# Mutating a minibinder against an E. coli DNA base-flipping protein

The starting design is a 90-residue helical minibinder that lays its first two helices against a DNA base-flipping protein from Escherichia coli.

Target: MLVSCAMRLHSGVFPDYAEKLPQEEKMEKEDSFPQRVWQIVAAIPEGYVTTYGDVAKLAGSPRAARQVGGVLKRLPEGSTLPWHRVVNRHGTISLTGPDLQRQRQALLAEGVMVSGSGQIDLQRYRWNY

Starting binder: MSEEERERRRREYFEIALAMNKPLTRYLSFEELEELAALIRKIKTPEIALKLKEFQERALREAKESGDKEGFIRKMKEEIAKLDKEEKAQ

A model of the two together, with the target as the first chain:
Amino acid sequence: MLVSCAMRLHSGVFPDYAEKLPQEEKMEKEDSFPQRVWQIVAAIPEGYVTTYGDVAKLAGSPRAARQVGGVLKRLPEGSTLPWHRVVNRHGTISLTGPDLQRQRQALLAEGVMVSGSGQIDLQRYRWNY
Amino acid sequence: MSEEERERRRREYFEIALAMNKPLTRYLSFEELEELAALIRKIKTPEIALKLKEFQERALREAKESGDKEGFIRKMKEEIAKLDKEEKAQ
């Protein structure tokens, strides 16, 4: 009933001969933009920062710096992904209030100097990829 | 070591770590990815990271053949711990 058409004489959709080549199916499943952001941010080493623009560029979408911020905001609470290592192009934490202090404290704990206003010396701490 | 060379080695390391994270995001849940990636970040040199990447490739292939994801995660944690010690001895 649901699959009665599957008995067609020559499943004229022989595209599945390519299914004998799993590697091509995997290549056709492109990583989503959030997955690409996760992959990049997870690789940033402790004691360094990078920028939203750098992450966007590495993710293949160089104009998507704001969208990187959106992905990181949607991380579950308590995430160990090092979102705190991502700052704006001026070396400043983009968050405000309590969120700024949370990011600042996380960076301080890793030995990254952060001013009370959230300023970081990018010349010293920027992950230069 | 010069600053230029140090910078080059950090880029090399990052590329290796990124290459490791891609298949992990496809095979593991987000929580499992977070946990392994945090451990991988303990490795600091590109030479040791490359050894780990090669190990991951073999272990992932075996895990996909056997269906044993928990074994993959355990083997990765053990190898990271071993390589971390090797790196610190340098």
């Amino acid at each position: 009933m649901l699959v009665s058409c599957a008995m067609r004489l020559h499943s004229g959709v022989f595209p599945d001969y390519a299914e004998k080549l799993p590697q091509e199916e995997k290549m056709e499943k492109e990583d989503s933009f959030p997955q690409r952001v996760w992959q990049i941010v997870a690789a940033i080493p402790e004691g360094y920062v990078t920028t939203y623009g750098d992450v966007a560029k590495l993710a293949g979408s160089p104009r998507a710096a704001r969208q990187v911020g959106g992905v990181l905001k949607r991380l579950p609470e308590g995430s160990t992904l090092p979102w705190h290592r991502v700052v704006n192009r001026h070396g400043t934490i983009s968050l405000t209030g309590p969120d700024l202090q949370r990011q600042r404290q996380a960076l301080l704990a890793e030995g990254v100097m952060v001013s009370g206003s959230g300023q970081i010396d990018l010349q010293r701490y920027r992950w230069n990829y | 070591m010069s600053e230029e060379e140090r910078e080059r080695r950090r880029r090399e390391y990052f590329e290796i770590a990124l290459a490791m994270n891609k298949p992990l995001t496809r095979y593991l849940s987000f929580e499992e990815l977070e946990e392994l990636a945090a451990l991988i970040r303990k490795i600091k040199t590109p030479e040791i990271a490359l050894k780990l990447k090669e190990f991951q490739e073999r272990a992932l292939r075996e895990a996909k053949e056997s269906g044993d994801k928990e074994g993959f995660i355990r083997k990765m944690k053990e190898e990271i711990a071993k390589l971390d010690k090797e790196e610190k001895a340098q």

Binder helix 1 runs from the target's aromatic Y48, W127 and Y129, past its helical Q39, to its loop residue D31. Helix 2 meets target W38 and the loop around S79 and T80.

All structures and effects here are predicted, and none rests on a binding measurement. Each mutant is made from, and compared with, the parent, meaning the best design so far. Mutations are always in the binder.

## N21->F and E65->K

N21, in helix 1, hydrogen-bonds to the backbone of target Q39, while E65, in helix 3, makes no lasting contact. With both mutations in place, predicted binding falls sharply. No reliable complex emerges, so the contacts cannot show which is responsible.

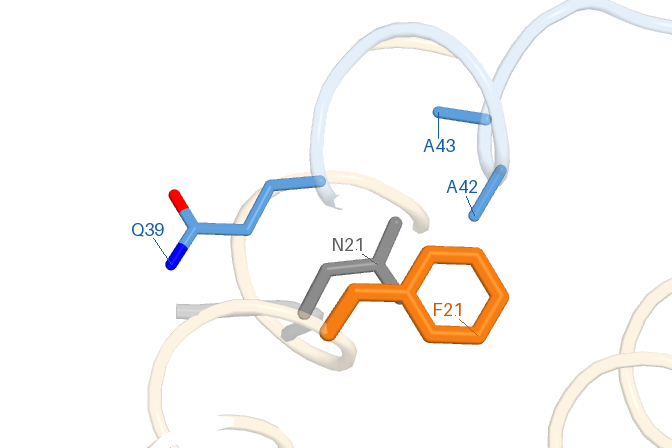
N21->F near target Q39, A42 and A43, with the old side chain gray, the new one orange and target residues blue. Throughout, dashed lines are the polar contacts of just the one model drawn; only those that persist from model to model count as bonds in the text.

## R11->V and K22->S

In helix 1, R11 rests on target Y129 and K22 on target Q39. Carrying these mutations, the binder is expected to attach much less firmly. Its placement becomes uncertain, perhaps because shorter side chains cannot reach these partners.

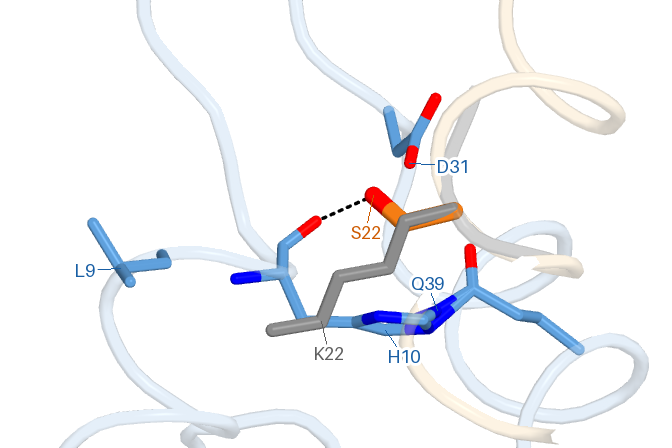
K22->S, with the parent overlaid on the mutant's pose, near target L9, H10, D31 and Q39.

## F14->M and R41->L

F14, in helix 1, nestles among target A43, L58, W127 and Y129. R41, in helix 2, hydrogen-bonds to the target's A42 backbone, touches its P82 and lies near its like-charged R85. The pair is likely detrimental to binding. M14 keeps only target W127, and L41 only target P82. Plausibly, methionine fills the site less well than a ring, or leucine's inability to hydrogen-bond is costly.

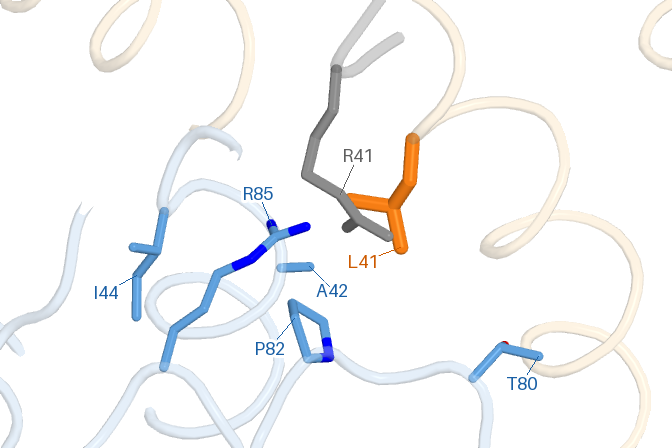
R41->L among target A42, I44, T80, P82 and R85.

## R10->I, R26->H and R41->L

In helix 1, R10 hydrogen-bonds to target Y48 and R26 forms a salt bridge with target D31. R41 bonds to target A42. The prediction is a large regression from the parent. No dependable arrangement is found, possibly because these polar anchors disappear together.

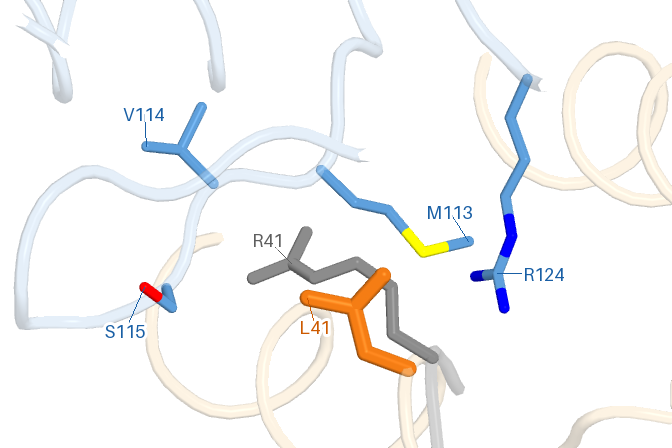
R41->L, with the parent overlaid on the mutant's pose, near target M113, V114, S115 and R124.

## E15->R, K22->I and P23->L

Along helix 1, E15 hydrogen-bonds to target Y129, K22 touches target Q39, and P23 has no regular partner. This mutant is predicted to bind far less avidly than the parent. R15 loses target Y129, I22 retains target Q39, and L23 stays free. Such modest changes do not explain the drop.

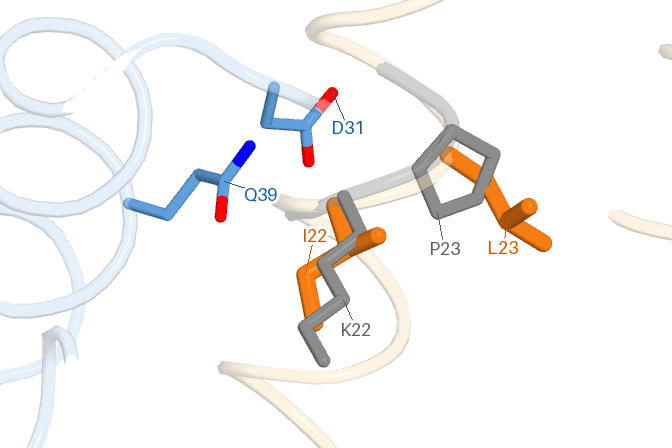
K22->I and P23->L near target D31 and Q39.

## R11->H and E34->L

R11 lies against target Y129, and E34, in helix 2, hydrogen-bonds to target S79 and the T80 backbone. With these mutations in place, computed binding falls steeply. The binder cannot be placed with confidence. Leucine's side chain accepts no hydrogen bonds, which may matter at this polar loop, though H11 could also contribute.

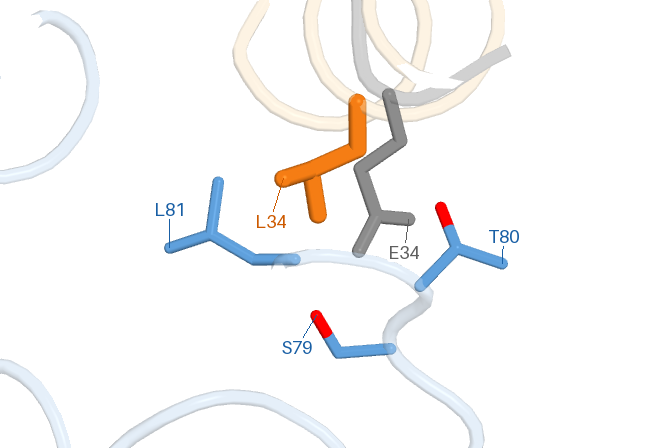
E34->L beside target S79, T80 and L81.

## F14->I, L18->M and R26->I

F14 meets target W127 and Y129, L18 covers target Q39 and I40, and R26 pairs with target D31. Carrying these helix 1 mutations, the binder is modelled as attaching far less firmly. Its position is unresolved. Losing an aromatic ring and a charge pair together may loosen the helix's hold.

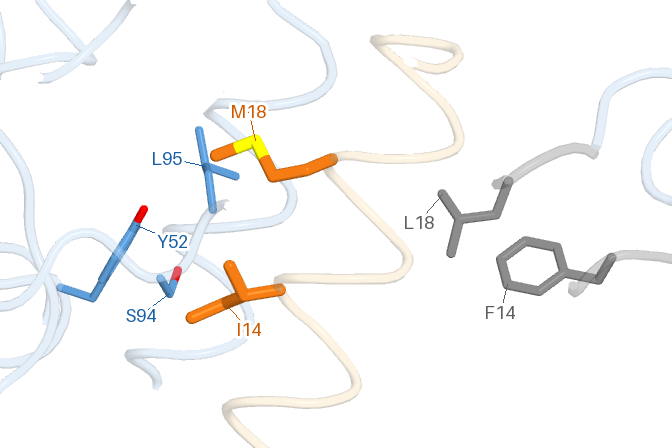
F14->I and L18->M, with the parent overlaid on the mutant's pose, near target Y52, S94 and L95.

## K22->I and E62->K

K22 leans on target Q39, while E62, in helix 3, is off the interface. The pair is likely about neutral for binding. I22 touches target M27 as well as Q39, but binder F30 leaves target W38 and L75, so gains and losses may cancel. The starting design remains the parent.

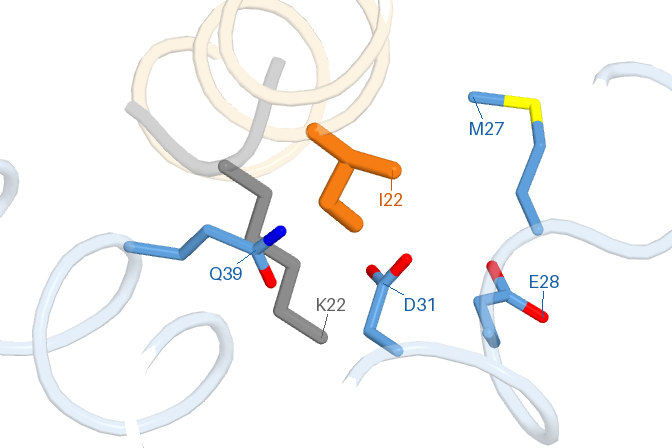
K22->I near target M27, E28, D31 and Q39.

## K22->I and E54->K

The mutation beside target Q39 now accompanies one at E54, another helix 3 residue without a stable contact. The computed result is a major regression. I22 still touches target Q39, while binder E15 loses target Y129 and F30 loses target W38. Comparison with the previous mutant casts suspicion on K54, but it stays clear of the target, leaving the mechanism unexplained.

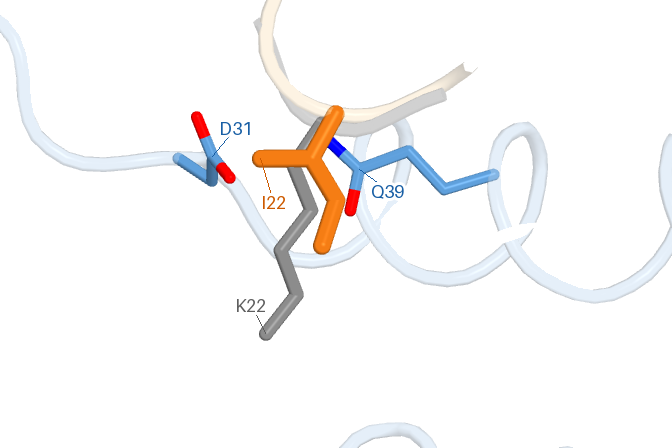
K22->I beside target D31 and Q39.

## N21->F, E34->D and Q56->L

N21 bonds to the target's Q39 backbone and E34 to its S79 and T80, while Q56, in helix 3, has no consistent partner. This mutant is expected to bind more avidly, and it becomes the parent.

F21 spreads across target Q39, A42 and A43. D34 hydrogen-bonds to the target's S79 and T80 side chains and its T80 and L81 backbone, and binder R41 gains a bond to target T80. The shorter acid may fit this loop more closely, while the ring covers nonpolar surface, but neither effect is isolated.

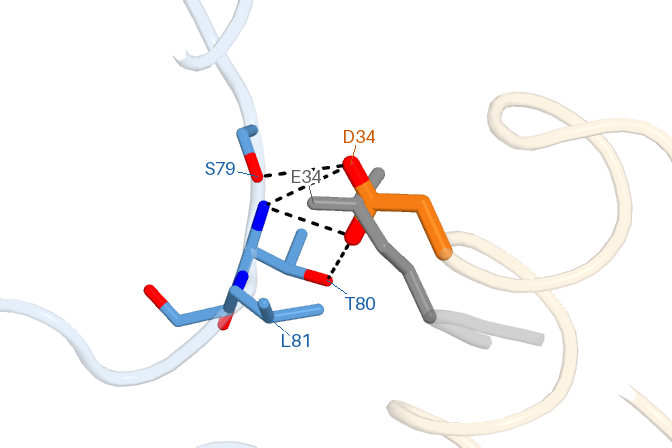
E34->D beside target S79, T80 and L81.

## F21->N and R41->Q

F21 covers target Q39, A42 and A43, and R41 hydrogen-bonds to target A42 and T80. With both mutations in place, predicted binding stays roughly level, and the parent is kept. N21 recovers its bond to target Q39, whereas Q41 only touches target P82. Apparently neither F21 nor R41 is indispensable, although the changes could offset each other.

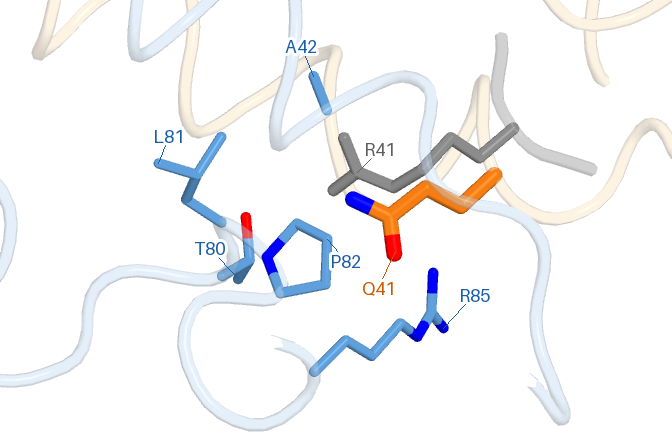
R41->Q among target A42, T80, L81, P82 and R85.

## P23->L and A81->E

Neither P23 in helix 1 nor A81 in helix 4 holds a target contact. Carrying these mutations, the binder is predicted to attach slightly more firmly, and both go forward. The new residues also stay off the target, but binder F21 and L33 now reach target W38. Proline disrupts helical hydrogen bonding, so its removal may help indirectly, though E81 may contribute too.

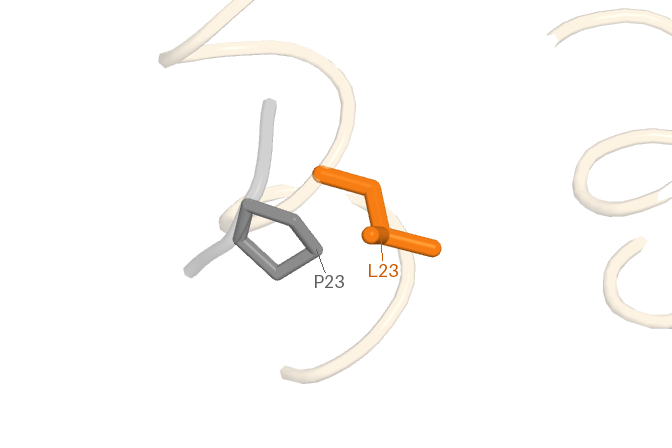
P23->L, with no target residue near enough to draw.

## E15->R and S29->T

E15 hydrogen-bonds to target Y129, while S29, in a loop, has no fixed partner. These mutations are likely close to neutral for binding and are not kept. R15 loses target Y129 and T29 adds no contact, suggesting that this parent can spare the E15 bond.

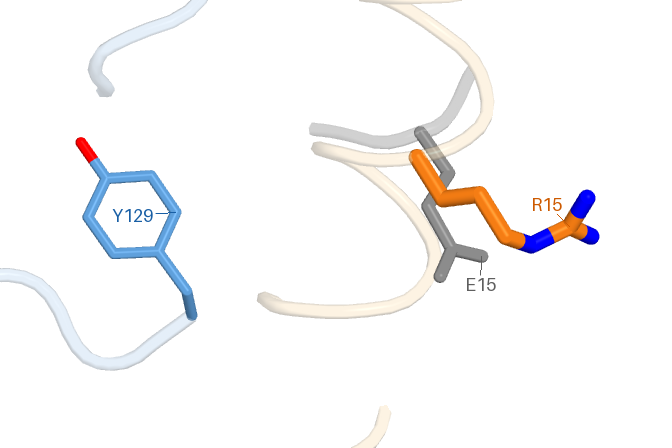
E15->R near target Y129.

## L33->F and E54->L

L33, in helix 2, rests on target W38, and E54 lies outside the interface. The prediction is a slight improvement, making this mutant the parent. F33 stays on target W38, and binder F30 regains target L75. An aromatic ring may suit the broad tryptophan better, although an indirect effect of L54 cannot be excluded.

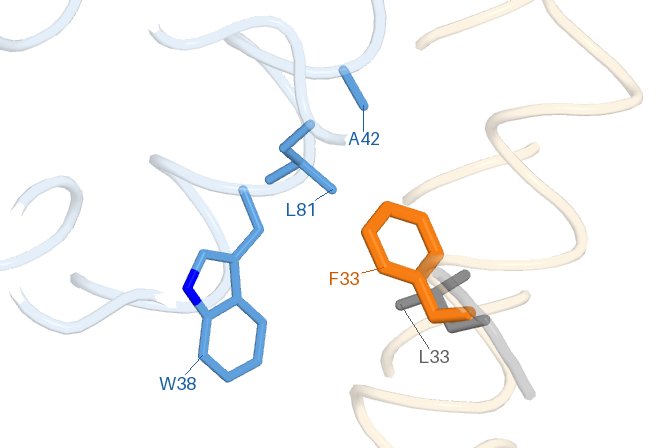
L33->F beside target W38, A42 and L81.

## E15->I and R41->Q

E15 bonds to target Y129, and R41 to target A42 and T80. This mutant is expected to bind about as avidly as the parent, which stays. I15 lies against target Y129 without a hydrogen bond, and Q41 keeps target A42 and P82 but loses T80. The remaining contacts seem sufficient.

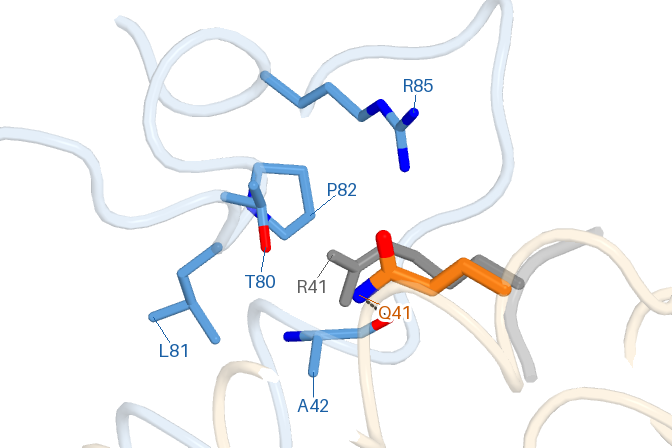
R41->Q near target A42, T80, L81, P82 and R85.

## What this target wants

The best design carries N21->F, P23->L, L33->F, E34->D, E54->L, Q56->L and A81->E. It is predicted to bind far better than the starting design, with a confidently modelled interface.

Final binder: MSEEERERRRREYFEIALAMFKLLTRYLSFEEFDELAALIRKIKTPEIALKLKLFLERALREAKESGDKEGFIRKMKEEIEKLDKEEKAQ

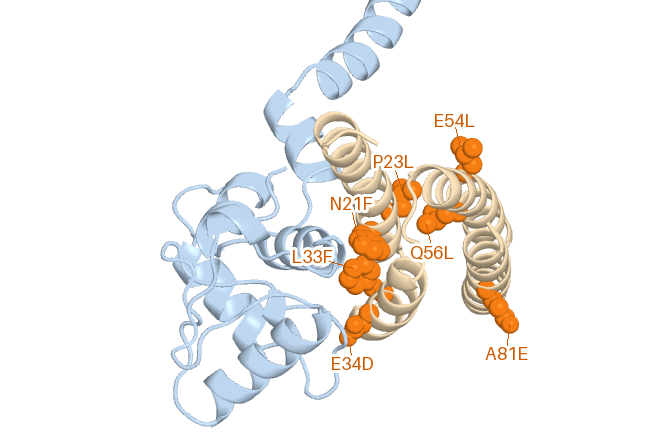
The final complex, with the target pale blue, the binder pale orange and side chains that differ from the start as orange spheres.

On helix 1, the predictions favor aromatic F14 against target A43, W127 and Y129, and nonpolar L18 against target Q39 and I40. Arginines flank this patch, with R10 and R11 at target Y48 and Y129, and R26 at target D31. Position 21 accepts phenylalanine or asparagine.

On helix 2, they favor aromatic F30 and F33 at target W38, and a short acid, D34, bonding to the target's S79 to L81 loop. Position 41 accepts polar arginine or glutamine, and position 15, back on helix 1, tolerates varied side chains in the later parents.

The predictions argue against removing the F14 ring or the helix 1 arginines, placing leucine at 34 or 41, and placing lysine at 54. Every mutant combines mutations, so each of these preferences remains an inference.